# Nanobody variants against desulfoferrodoxin

Target, desulfoferrodoxin: MKELKFKKCMICGTVVEVLEGNGKLICCGQEMTELVPNSVDASFEKHVPTYEVEGNNIRAKVNHVMESDHYIEWIIVQTEKQVYKVNLKPGDVPELVAPYEKGSIIYAYCNKHGVWKKEVE

Starting nanobody, numbered sequentially along the chain: QVQLVETGGGLVQPGGSLRLSCTASGFSFSFKDMNWVRQAPGKGLEWLSSIGSDGDGTLYADSVKGRFTISRDNAKNTLYLQMNSLQPDDTAVYFCAKLPVDRYDKNPVYWGQGTQVTVSS

All structures and effects of mutations described here are inferred from computer predictions rather than measured.

## Across the three binding loops

What does L99V do in the binder's CDR3?

Result: Predicted binding is essentially unchanged, so the starting design remains the parent, the best design so far on which each mutation is made. Val99 only grazes target Met10 and Ile11. The starting design cannot be placed reliably on the target, which leaves no leucine contacts to compare.

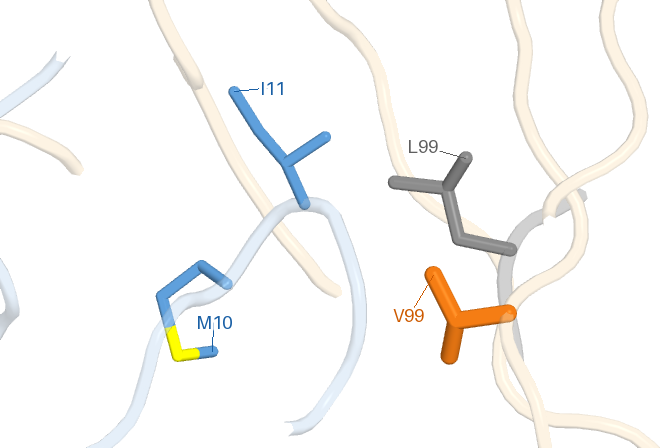
L99V beside target Met10 and Ile11, with the old side chain in gray, the new one in orange and target residues in blue. Only one of the repeated predictions is pictured each time, with dashes for its possible hydrogen bonds; the text counts only contacts that most of the models share.

What follows when S30G removes a small polar side chain from CDR1?

Result: There is no clear change in predicted binding, and the parent stays. Gly30 makes no lasting contact with the target.

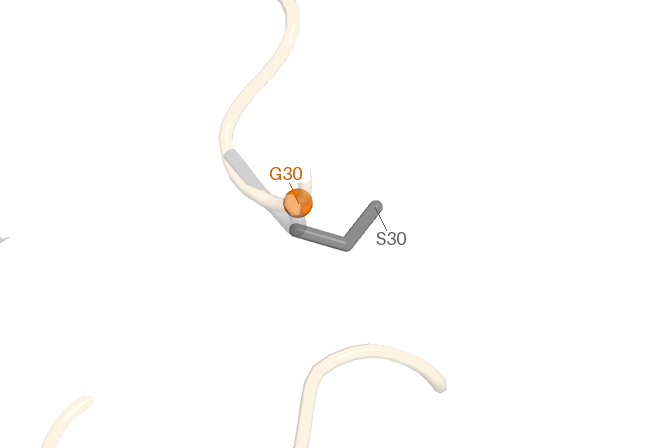
The S30G site, with no target residue near enough to draw.

How does the design respond to G55D in CDR2?

Result: The mutation is predicted to improve binding, and this design becomes the parent. Asp55 has no consistent target partner, so its contacts do not explain the gain. Replacing a flexible glycine may restrict the loop's shape.

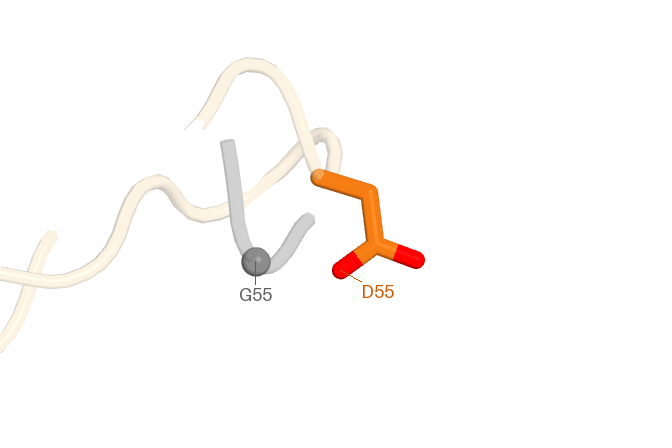
The G55D site, with no target residue within drawing range.

Does lengthening an acidic CDR1 side chain with D33E matter?

Result: Predicted binding stays about level, and Asp33 is retained. The aspartate rests against target Lys112 and forms a salt bridge, whereas Glu33 hardly meets it. Binder Val101 also loses a backbone hydrogen bond to target Lys8. The contacts leave unexplained why these losses cost so little.

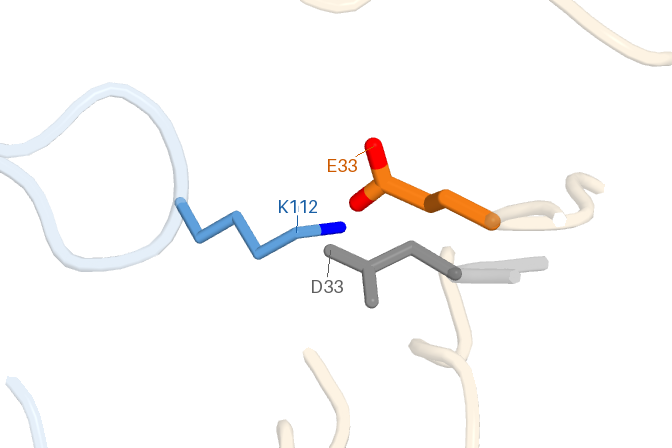
D33E next to target Lys112.

What happens when P100S replaces the proline in CDR3?

Result: The design is predicted to bind much like the parent, which keeps Pro100. Serine gives up proline's packing against target Cys12, and the hydrogen bond to target Lys8 disappears. New packing may compensate: binder Asp102 meets target Tyr71, and binder Tyr104 meets target Tyr71 and Lys89.

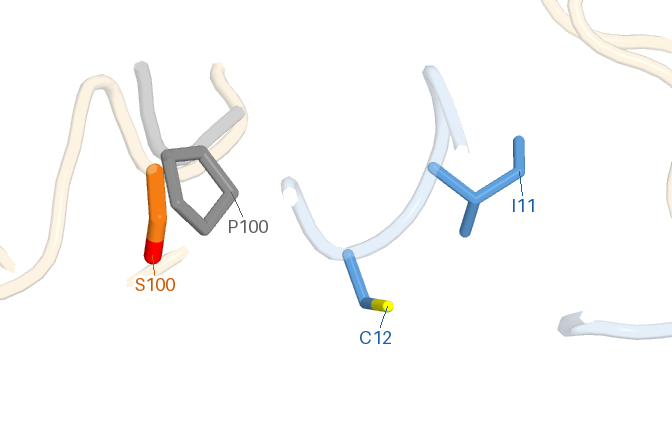
P100S with target Ile11 and Cys12.

## CDR2 and the target's Asp41, Lys112 and His113

What is the effect of adding an acid with G57E?

Result: Predicted binding hardly moves, and the mutation is set aside. Gly57 just brushes target Asp41, while Glu57 lies against target His113 and hydrogen-bonds to it. Binder Asp102 gains packing on target Tyr71, but binder Asp56, Leu59 and Val101 lose contacts with target His113, Val40 and Lys8, respectively. This looks like an even trade.

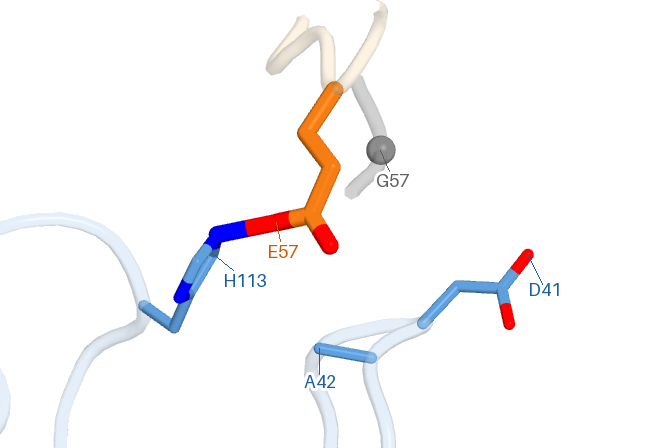
G57E among target Asp41, Ala42 and His113.

Does removing a charge with D56N make a difference?

Result: Little changes in predicted binding, so the parent stands. Asp56 packs against target His113, whereas Asn56 only skims target Asp41. Neither the charge nor that packing appears essential here.

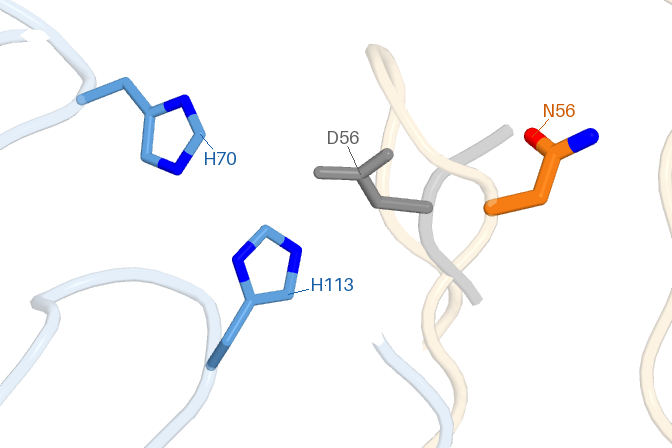
D56N with target His70 and His113.

How does G52F, which adds an aromatic ring, fare?

Result: Predicted binding is greatly improved, and Phe52 is carried forward. Gly52 has no stable target contact, but the ring settles against target Lys112 and His113, while binder Asp56 loses its packing on the histidine. A broad nonpolar ring suits both lysine's hydrocarbon stem and histidine's flat face, which probably accounts for the gain.

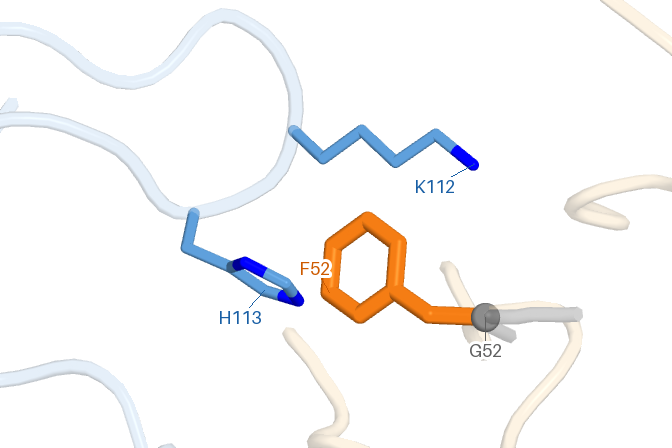
G52F beside target Lys112 and His113.

What comes of reversing a charge with D56R?

Result: This mutation is predicted to impair binding and is dropped. In the current parent, Asp56 has no persistent target contact. Arg56 hydrogen-bonds to the backbone of target Asp41, but the nanobody sits differently on the target. Since asparagine is tolerated in the earlier parent, arginine's bulk or positive charge is a likelier cause than loss of the acid.

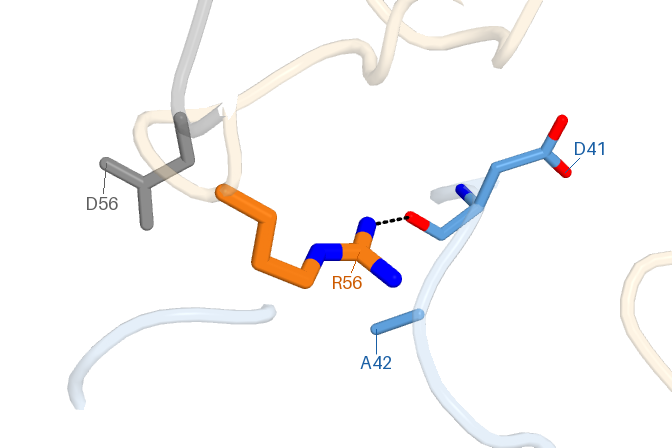
D56R near target Asp41 and Ala42, with the old binder overlaid on the new pose.

What does arginine do one position along, in G57R?

Result: Predicted binding is about the same, and Gly57 stays. Where glycine scarcely reaches target Asp41, arginine forms a salt bridge with it, hydrogen-bonds to its backbone and packs against it and Ala42. The cost of immobilizing a long, charged side chain and stripping away its water may cancel these gains.

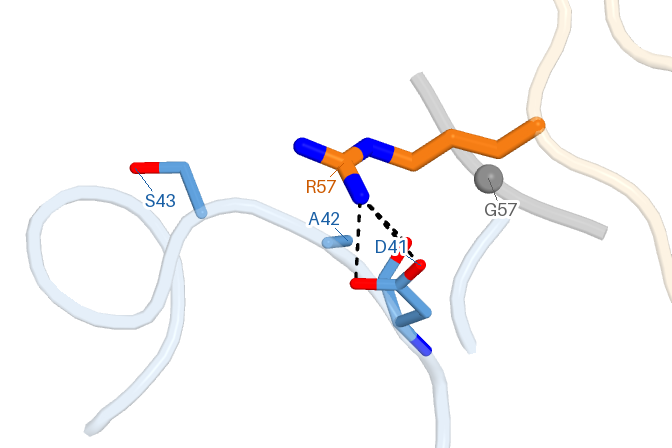
G57R with target Asp41, Ala42 and Ser43.

## Around the target's Asp69, Tyr71 and Glu73

How does V101N, a nonpolar-to-polar mutation in CDR3, affect the design?

Result: Predicted binding is improved, making this the new parent. Val101 packs against target Asn111 and Lys112 and has a backbone hydrogen bond to Lys8. Asn101 instead hydrogen-bonds to the backbone of target Asp69.

Elsewhere, binder Trp47 gains packing on target Ile11, and binder Asp56 gains a backbone hydrogen bond to target His113. Binder Asp102 meets target Tyr71 and is no longer close to the like-charged target Glu73. Binder Asp33 and Phe52 lose packing on target Lys112 and His113, respectively. The benefit may come from this wider adjustment, including reduced repulsion, as much as from the amide itself.

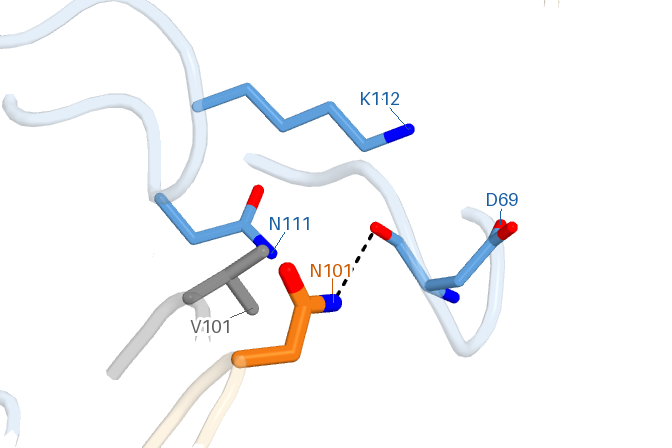
V101N among target Asp69, Asn111 and Lys112.

What happens when R103Q takes a positive charge out of CDR3?

Result: The design roughly matches the parent in predicted binding and is not adopted. Arg103 forms a salt bridge with target Glu73, hydrogen-bonds to its backbone and leans on target Asn87. Gln103 merely grazes target Gly13.

The contacts just gained by binder Trp47, Asp56 and Asp102 also vanish. Others may balance the losses: binder Phe52 returns to target His113, binder Asp54 hydrogen-bonds to target His70, and binder Asn101 makes a backbone hydrogen bond to target Lys8.

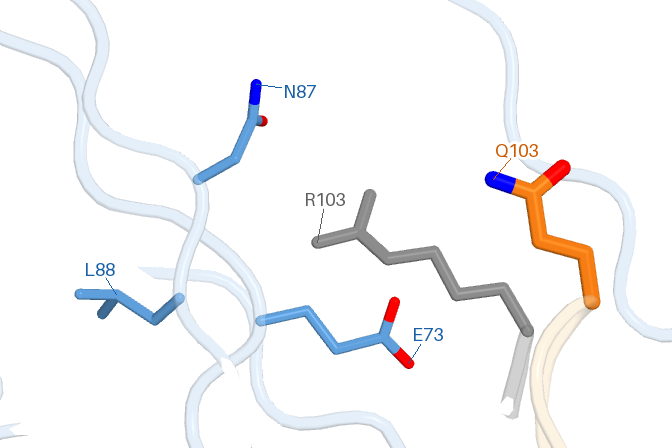
R103Q with target Glu73, Asn87 and Leu88.

What does another CDR2 acid do in S53E?

Result: Predicted binding is effectively unaltered, so Ser53 remains. Serine lightly touches target Lys112, and glutamate makes a salt bridge there. However, Glu53 also approaches the negative target Asp69, and binder Leu45 and Trp47 lose packing on target Ile11, plausibly offsetting the attraction.

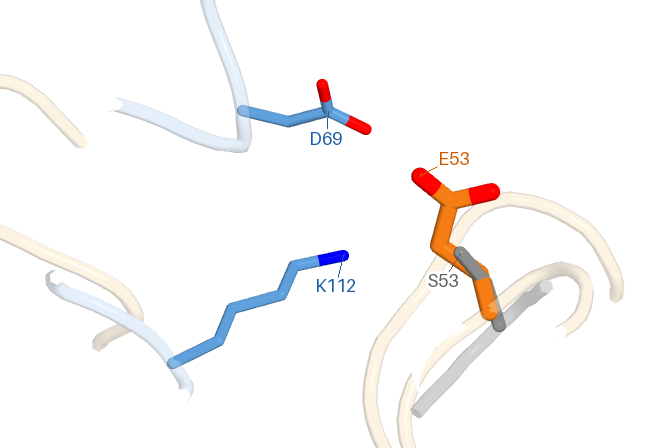
S53E with target Asp69 and Lys112.

How does removing a CDR3 side chain with D102G play out?

Result: The mutation is predicted to improve binding and joins the parent. Asp102 packs against target Tyr71, while Gly102 has only glancing contact with target Tyr71, Glu73 and Asn111. Its neighbors gain backbone hydrogen bonds: binder Asn101 to target Asn111, and binder Arg103 and Tyr104 to target Tyr71. Glycine's small size and flexibility probably let the loop's main chain fit more closely.

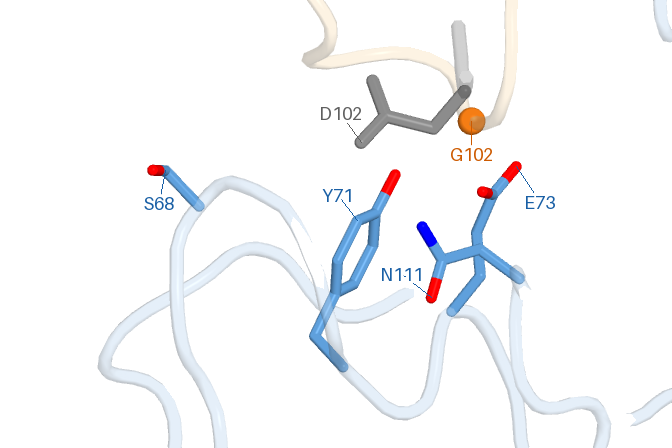
D102G among target Ser68, Tyr71, Glu73 and Asn111.

## The target's Met10 and Ile11

What is the effect of placing an amide in CDR3 with L99N?

Result: Predicted binding is sharply reduced, and the parent keeps Leu99. Both side chains only brush target Met10 and Ile11, but other contacts suffer. Binder Val37 and Pro100 lose packing on target Ile11 and Cys12, respectively, and binder Arg103 loses its backbone hydrogen bond to target Tyr71. A nonpolar residue here may support the loop beside this hydrophobic patch. That fits the neutral outcome of L99V, although its parent has an uncertain pose.

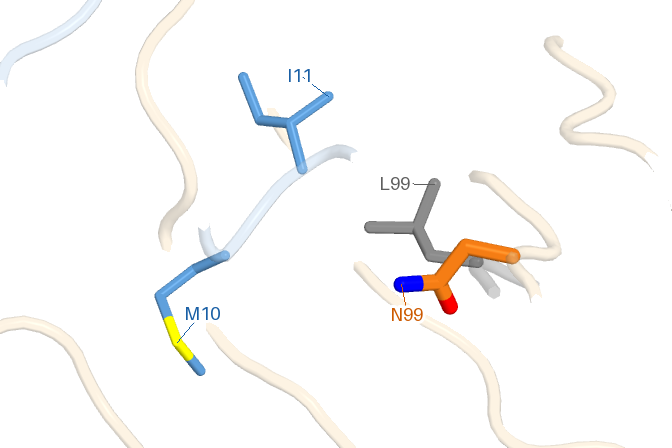
L99N beside target Met10 and Ile11.

## The whole interface

The best design is G52F+G55D+V101N+D102G. It has a confidently modelled interface and is predicted to bind far better than the start.

Its sequence: QVQLVETGGGLVQPGGSLRLSCTASGFSFSFKDMNWVRQAPGKGLEWLSSIFSDDDGTLYADSVKGRFTISRDNAKNTLYLQMNSLQPDDTAVYFCAKLPNGRYDKNPVYWGQGTQVTVSS

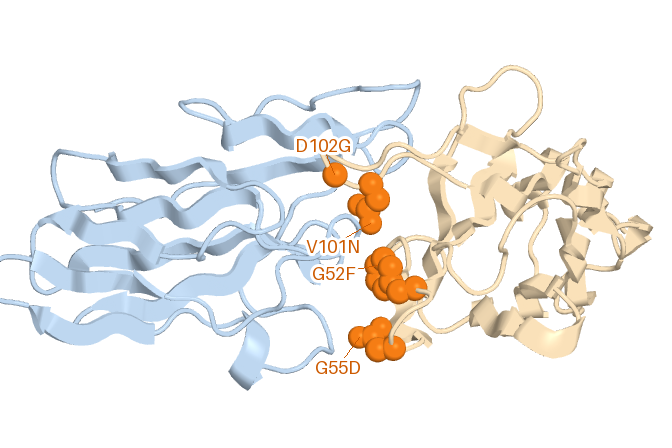
The final complex, with the target in pale blue, the binder in pale orange and the side chains that differ from the start as orange spheres.

At target Lys112 and His113, the predictions favor an aromatic ring at binder position 52, with binder Asp33 and Asp54 forming salt bridges to the lysine. Nearby, binder Leu59 covers target Val40, and aspartate is preferred to glycine at binder position 55.

The target's Met10, Ile11 and Cys12 suit nonpolar partners, supplied by binder Pro100 and the framework residues Val37, Leu45 and Trp47. Binder position 99 is best kept hydrophobic despite its light contact.

In CDR3, the predictions favor a polar Asn101 bonding to target Lys8 and Asn111, followed by a flexible Gly102. In this arrangement, binder Arg103 makes backbone hydrogen bonds to target Tyr71 and Glu73, and the aromatic binder Tyr104 lies against target Tyr71, Lys89 and Pro90.

The predictions argue against asparagine at binder position 99 and arginine at 56, and show no clear reward for extra salt bridges from 53 or 57.